The target is DNA polymerase gamma from Alphaproteobacteria.

Target sequence: MIRNSLAALGLVAALSGCTTFSNMDKGLDALQGQPIEAAFAKMGMPNSEGILAGHKVYIWSNAYSMTMPTPQTTNYQGTVGTTPYSGTASTTAWKTSEYECTIRLFVDENERINNYDYSGNIGGCGTYSSRLKPRH

Starting binder: GFTAEQLEKIMFPIIGYLEDLFDEDEIEELIEELEEILEDAGLDKELSEEEFNKYLDMFEKILKKYVGEEYKKIIEEVIKYIKEEYIRQAQQ

Folding the sequences together gives this model.
């Protein structure tokens, strides 16, 4: 017999953003010392390449916006005669969010990866992070 | 045609849009379930329209497990919109 059924809405502190970037770091660290072709195999061809202060760099990037519906909740209360009432109402609002990711891989004179940086958010970087994770 | 790369490019932004609703463990679980969908689909394989829609339906079910009731109908409409948009683009 189940004695207590708790439909508790637990408030969980969000540590958003940290997990995806940690996996990105692990994946890019694993590429260090490898030929640049290892990055092509995992992330596809770069969007651009260039030379920065004498060092060759390969750049992957995406950027886009997405407009998504989001519920809005309105609390209401009042009376009908002497009888109180209360409740909530739900409506839809449209929210536009921007997603981006830029990954730069630097190579030495032998085209081996020797440094990196990146920036972005989960919506932009998730695909790169997922592709960089080791798979068996 | 339709591809698993297109699924990937749809699914991660939706997770990013909803990320404030989830804690870190839930995000990891969502990403793992998404990766199972993508592995089943095969990233470089062409998908029929039916297969593409099936994978979007699987993603819809996954999202609904993690969100509150107020989001469930919204997720249904978003997935429906995406299916319709990709069908329209494929017919051009």
């Amino acid at each position: 017999m189940i004695r207590n059924s708790l439909a508790a809405l637990g408030l969980v502190a969000a540590l958003s953003g940290c997990t995806t970037f940690s996996n990105m770091d692990k994946g890019l660290d694993a590429l260090q010392g490898q030929p640049i072709e290892a990055a092509f195999a995992k992330m596809g061809m770069p969007n651009s390449e260039g030379i920065l202060a004498g060092h060759k760099v390969y750049i992957w990037s995406n950027a886009y916006s997405m407009t998504m519906p989001t519920p809005q909740t309105t609390n209401y209360q009042g009376t009908v005669g002497t009888t109180p009432y209360s409740g909530t109402a739900s409506t839809t609002a449209w929210k536009t969010s921007e997603y981006e990711c830029t990954i730069r891989l630097f190579v030495d004179e032998n085209e081996r990866i020797n440094n990196y940086d990146y920036s972005g958010n989960i919506g932009g970087c998730g695909t790169y992070s997922s592709r960089l994770k080791p798979r068996h | 045609g339709f591809t698993a790369e297109q699924l990937e490019k749809i699914m991660f932004p939706i997770i990013g849009y909803l990320e404030d609703l989830f804690d870190e463990d839930e995000i990891e679980e969502l990403i793992e379930e998404l990766e199972e969908i993508l592995e089943d689909a095969g990233l470089d394989k062409e998908l029929s329209e039916e297969e593409f829609n099936k994978y979007l339906d699987m993603f819809e079910k996954i999202l609904k497990k993690y969100v509150g009731e107020e989001y469930k109908k919204i997720i249904e409409e978003v997935i429906k919109y995406i299916k319709e948009e990709y069908i329209r683009q494929a017919q051009q």

Every structure and effect described here is computed, not measured.

## Candidate 1: D20→E/E70→Q

Binding is modelled for D20→E/E70→Q, which neither helps nor hurts. The longer E20 on the binder's first helix reaches target K95 for a new salt bridge, while Q70 on the fourth helix rests against target P71 as the glutamate did. The starting design remains the baseline.

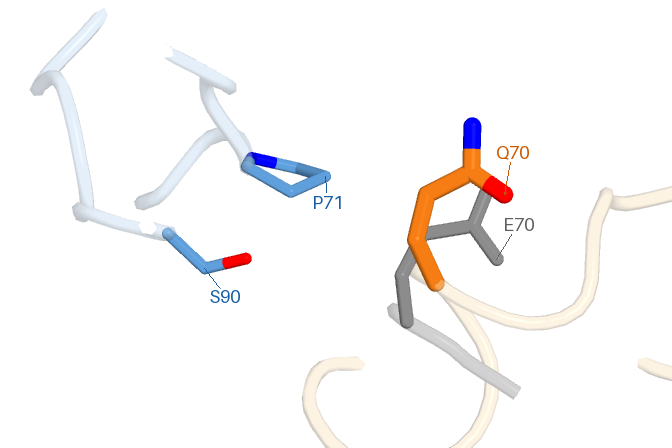
E70→Q near target P71 and S90, with the old side chain gray, the new one orange and target residues blue. Dashes in these pictures mark polar contacts in a single prediction; the description keeps to bonds found in a majority of the models.

## Candidate 2: F22→Y

F22→Y is predicted to be neutral for binding. Neither ring makes steady contact with the target from this loop. Elsewhere, binder E24 meets target I122, and binder Y17 loses its hydrogen bond to the target's M68 backbone. The baseline stands.

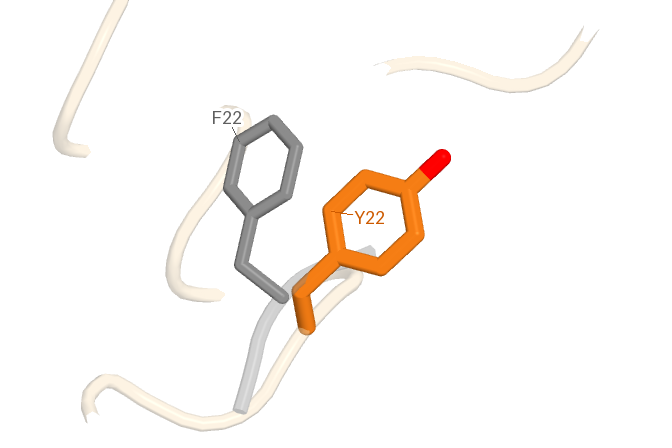
F22→Y, with the old binder laid onto the new pose and no target residue close enough to draw.

## Candidate 3: F12→R/E24→R

F12→R/E24→R probably impairs binding, according to the prediction. Binder F12 lay against target G126, T127 and S130, whereas E24 had no steady partner. Replacing that ring with a flexible cation may be the cost, but the new complex cannot be placed reliably and the substitutions are not separated. Both are dropped.

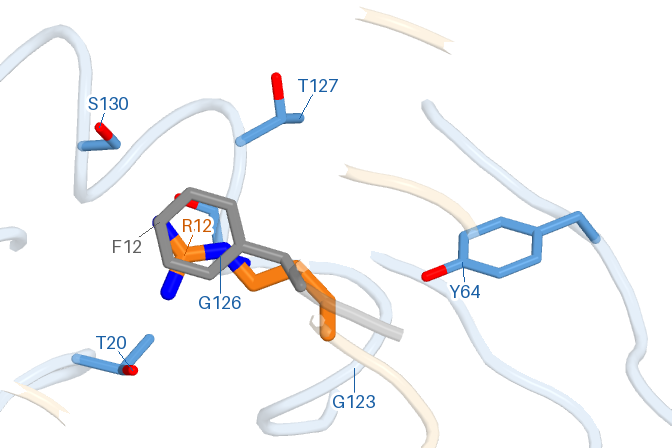
F12→R with target T20, Y64, G123, G126, T127 and S130.

## Candidate 4: Y17→H

Binding is modelled for Y17→H, which helps. Like the tyrosine, H17 sits against target M68 and K95 and hydrogen-bonds to the P69 backbone. It adds packing against P69 but gives up hydrogen bonds to target M68 and Y99. Binder Y81 now meets target W94, while binder E70 leaves target P71. The smaller polar ring may seat better along this strand. This becomes the baseline.

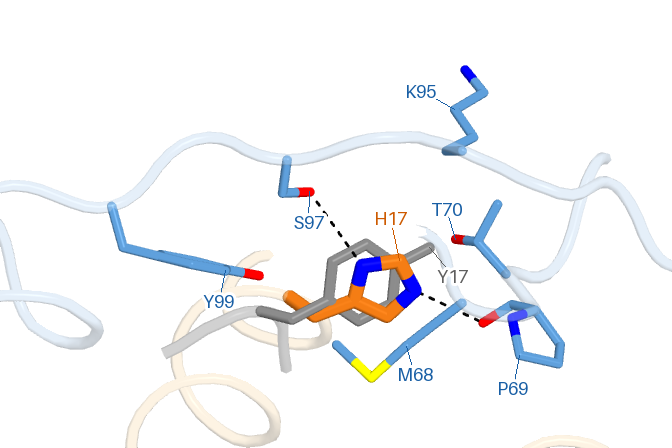
Y17→H with target M68, P69, T70, K95, S97 and Y99.

## Candidate 5: I14→V/L21→F

I14→V/L21→F is expected to be neutral for binding. Valine keeps the contact with target M68, and F21 leans on target P71, which leucine only grazed. Both first-helix positions seem to accept a change in hydrophobic bulk. Neither substitution is kept.

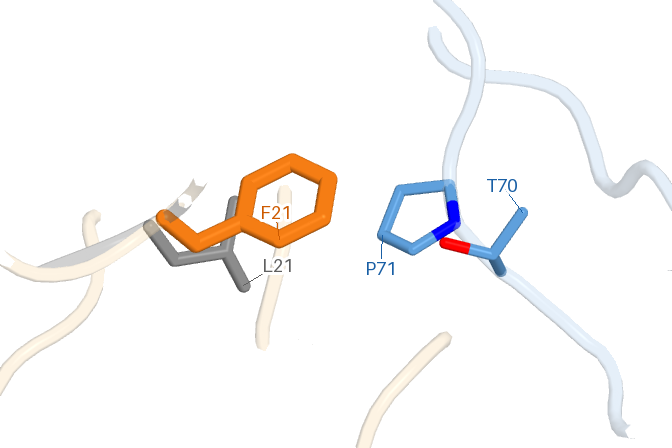
L21→F with target T70 and P71.

## Candidate 6: E5→M/Y71→H

E5→M/Y71→H probably makes no difference to predicted binding. M5 still lies against target R131 but cannot form the salt bridge, and H71 loses the tyrosine's hold on target P71. Binder F12 picks up target I122, which may compensate. The baseline is unchanged.

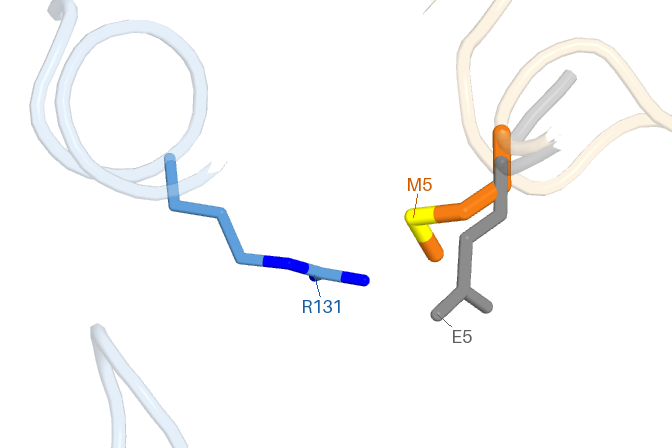
E5→M with target R131.

## Candidate 7: G16→Q/V78→I

Binding is modelled for G16→Q/V78→I, which helps. Glycine hardly reached the target, whereas Q16 fits against target Y99, N121 and I122, its amide hydrogen-bonding to the I122 and G123 backbone. I78 only brushes target M68 and P69, where valine packed against P69. Binder K9 gains target Y64, though hydrogen bonds from binder E8 and P13 go. Filling the space at 16 is the likelier explanation, but it is not tested alone. Both enter the baseline.

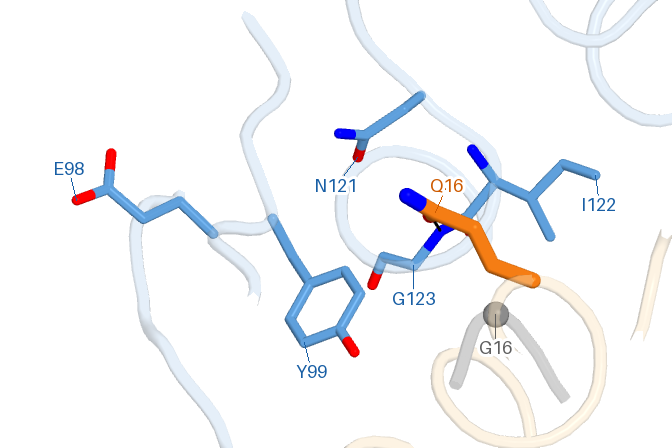
G16→Q with target E98, Y99, N121, I122 and G123.

## Candidate 8: F12→Y/E28→D

F12→Y/E28→D is predicted to be neutral for binding. Y12 keeps target I122 and G126 but lets go of T127 and S130, and binder Q16 loses target I122. New hydrogen bonds, from D28 on the second helix to target T19 and from binder E8 to target S130, may balance this. The pair is set aside.

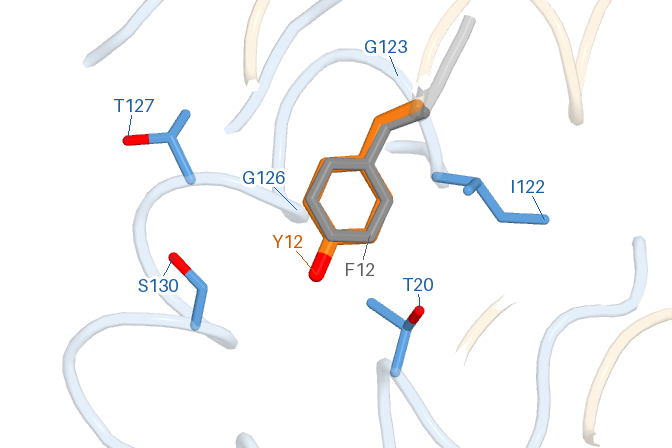
F12→Y with target T20, I122, G123, G126, T127 and S130.

## Candidate 9: I74→N

I74→N probably leaves predicted binding unchanged. Asparagine rests against target P71 as isoleucine did, suggesting that this fourth-helix contact does not demand a hydrophobic side chain. The baseline keeps I74.

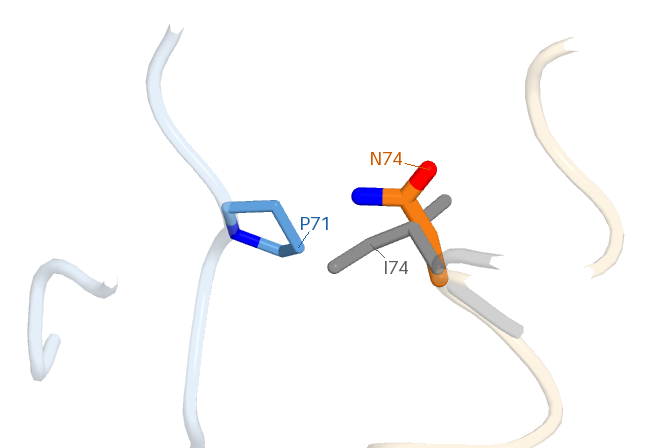
I74→N with target P71.

## Candidate 10: E19→I/L43→K

Binding is modelled for E19→I/L43→K, which hurts. Either residue at 19 only skims target I122. The loop leucine grazed target R131 and R135, while K43 has no steady contact, perhaps through charge repulsion. Binder Q16 also loses target I122, but it did so without a net penalty in candidate 8, so the cause is uncertain. Both are discarded.

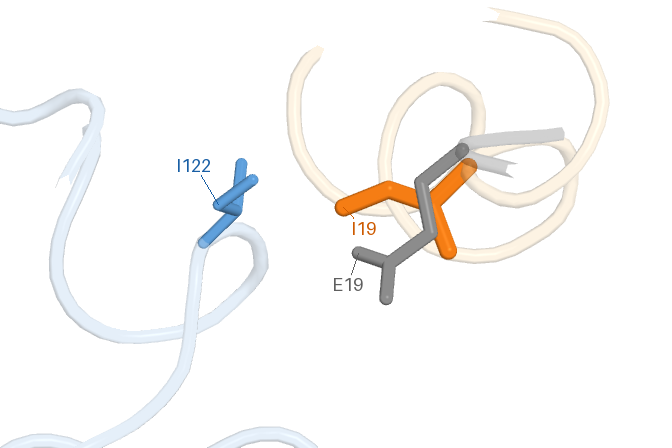
E19→I with target I122.

## Candidate 11: P13→A/I37→L

P13→A/I37→L is predicted to be favorable for binding. A13 keeps target Y64 and Y99, sheds M66 and G123, and makes a backbone hydrogen bond to Y99. Position 37 has no steady target contact either way. Binder Q16 adds a hydrogen bond to the target's E98 backbone and binder I27 meets target I122, while binder F12 leaves target S130. Removing proline may relax the first helix, although L37 could contribute through the fold. Both join the baseline.

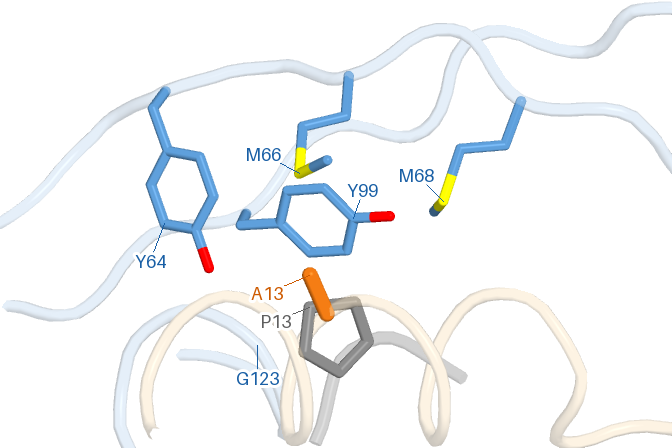
P13→A with target Y64, M66, M68, Y99 and G123.

## Candidate 12: L43→W/E77→F

L43→W/E77→F probably makes no difference to computed binding. Tryptophan lies against target R131 as leucine did. F77 trades a hydrogen bond to target T92 for packing against target P69 and W94, apparently an even exchange. The baseline stands.

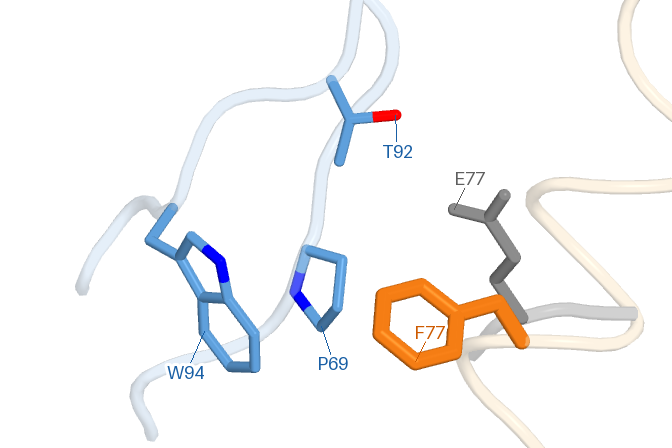
E77→F with target P69, T92 and W94.

## Candidate 13: E24→P

Binding is modelled for E24→P, which hurts. The glutamate's light touch on target T19 disappears, and binder I27 comes off target I122. Those modest losses may not explain the result, and proline could also alter how the second helix begins. E24 stays.

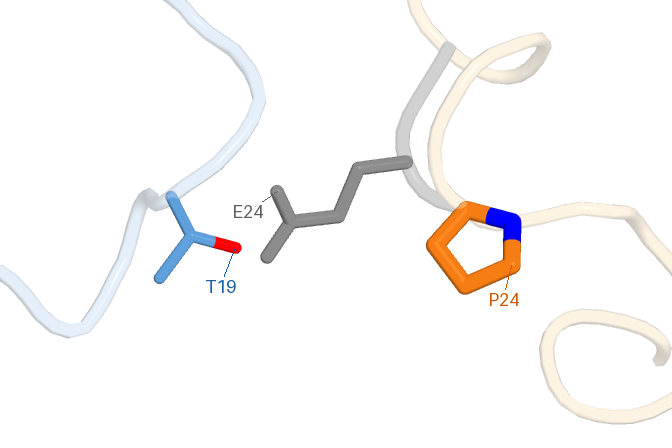
E24→P with target T19.

## Candidate 14: K9→Q/A13→E

K9→Q/A13→E is predicted to be unfavorable for binding. Q9 gives up lysine's hydrogen bond to target N62 for others to target Y64, T127 and the G123 backbone. E13 keeps alanine's contacts and also hydrogen-bonds to target Y64. However, binder Q16 loses its bond to the target's I122 backbone, and binder I82 leaves target M68. A carboxylate beside two target tyrosines may be costly to desolvate, though Q9 could share the blame. Neither is kept.

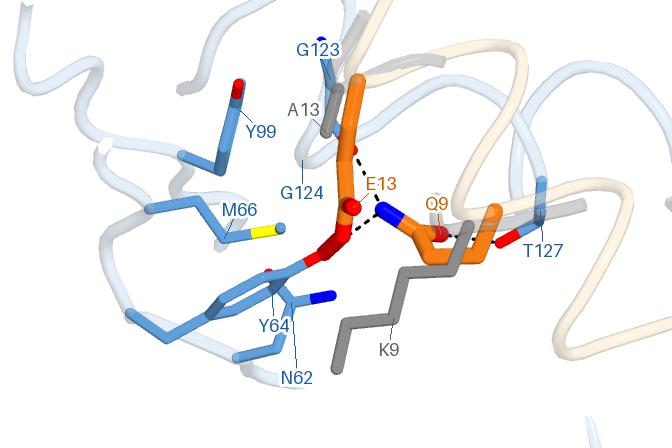
K9→Q/A13→E with target N62, Y64, M66, Y99, G123, G124 and T127.

## Candidate 15: K9→Y/L43→E

K9→Y/L43→E probably has no effect on predicted binding. Y9 preserves the contacts with target N62 and Y64, adding a backbone hydrogen bond to Y64 and packing against target T127. E43 forms a salt bridge with target R131. The contacts do not explain why these additions yield nothing, and the baseline holds.

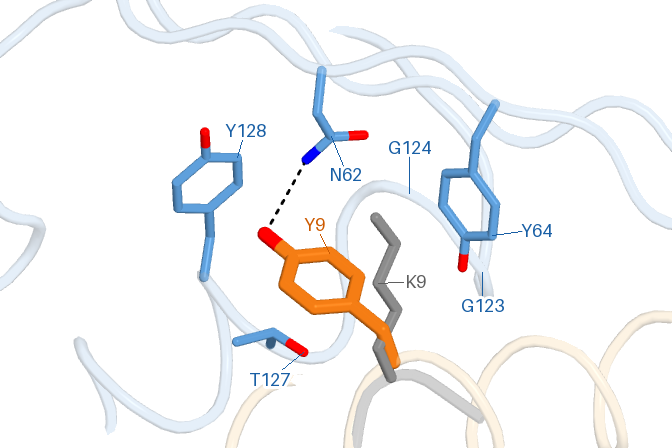
K9→Y with target N62, Y64, G123, G124, T127 and Y128.

## Candidate 16: E8→A/K9→E

Binding is modelled for E8→A/K9→E, which helps. A8 gives up a salt bridge with target R131 and only brushes target T127. Despite its reversed charge, E9 contacts target N62 and Y64 as lysine did. Binder D44 now pairs with target R131, while binder E5 and F12 gain target T127 and I122, respectively, and binder I27 loses target I122. The gain may come from this resettling, and neither substitution can be credited alone. Both are carried forward.

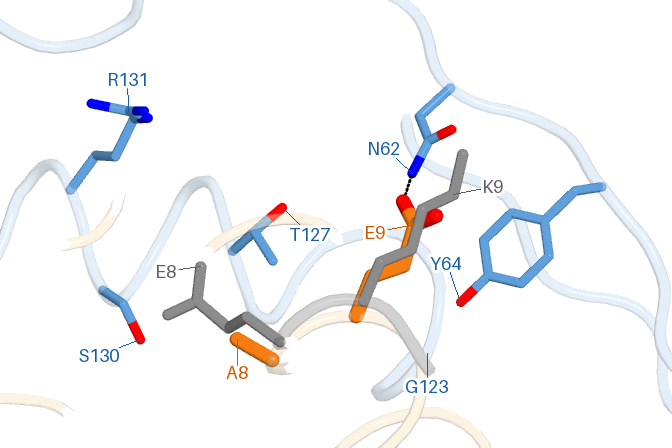
E8→A/K9→E with target N62, Y64, G123, T127, S130 and R131.

## What the predictions favor

Candidate 16 is the best overall and is predicted to bind far better than the start, with a confidently modelled interface. It carries E8→A/K9→E/P13→A/G16→Q/Y17→H/I37→L/V78→I.

Final binder: GFTAEQLAEIMFAIIQHLEDLFDEDEIEELIEELEELLEDAGLDKELSEEEFNKYLDMFEKILKKYVGEEYKKIIEEIIKYIKEEYIRQAQQ

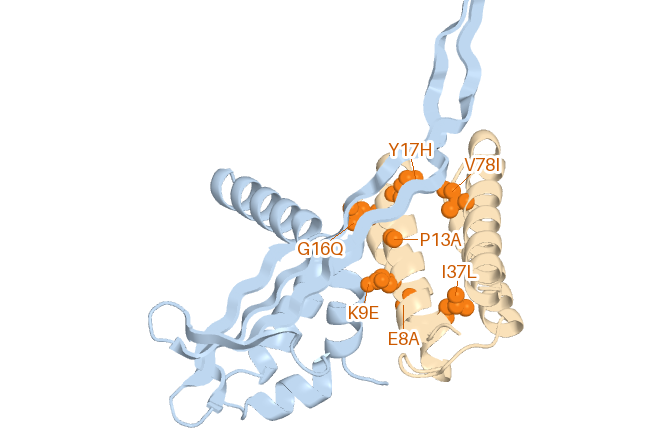
The final complex, with the target pale blue, the binder pale orange and side chains that differ from the start as orange spheres.

The binder's first helix carries the center of the interface. The predictions favor an aromatic ring at 12 against target I122 and G126, a small residue at 13 beside target Y64 and Y99, and a hydrophobic one at 14 against target M68. Glutamine at 16 and histidine at 17 suit the target's exposed backbone, around I122 and M68–P69 respectively, though only H17 is shown to help on its own. Position 9 accepts varied side chains that hydrogen-bond to target N62.

Around this center, acidic binder residues meet basic target ones: E5 and D44 pair with target R131, and E35 with target K133. The fourth helix covers target M68–P71 and W94 with binder Y71, I74, I78 and Y81, and appears fairly tolerant. Extra peripheral salt bridges or bulk bring no predicted gain in the combinations tried.

The predictions argue against proline at 24 and against the pairs F12→R/E24→R, E19→I/L43→K and K9→Q/A13→E.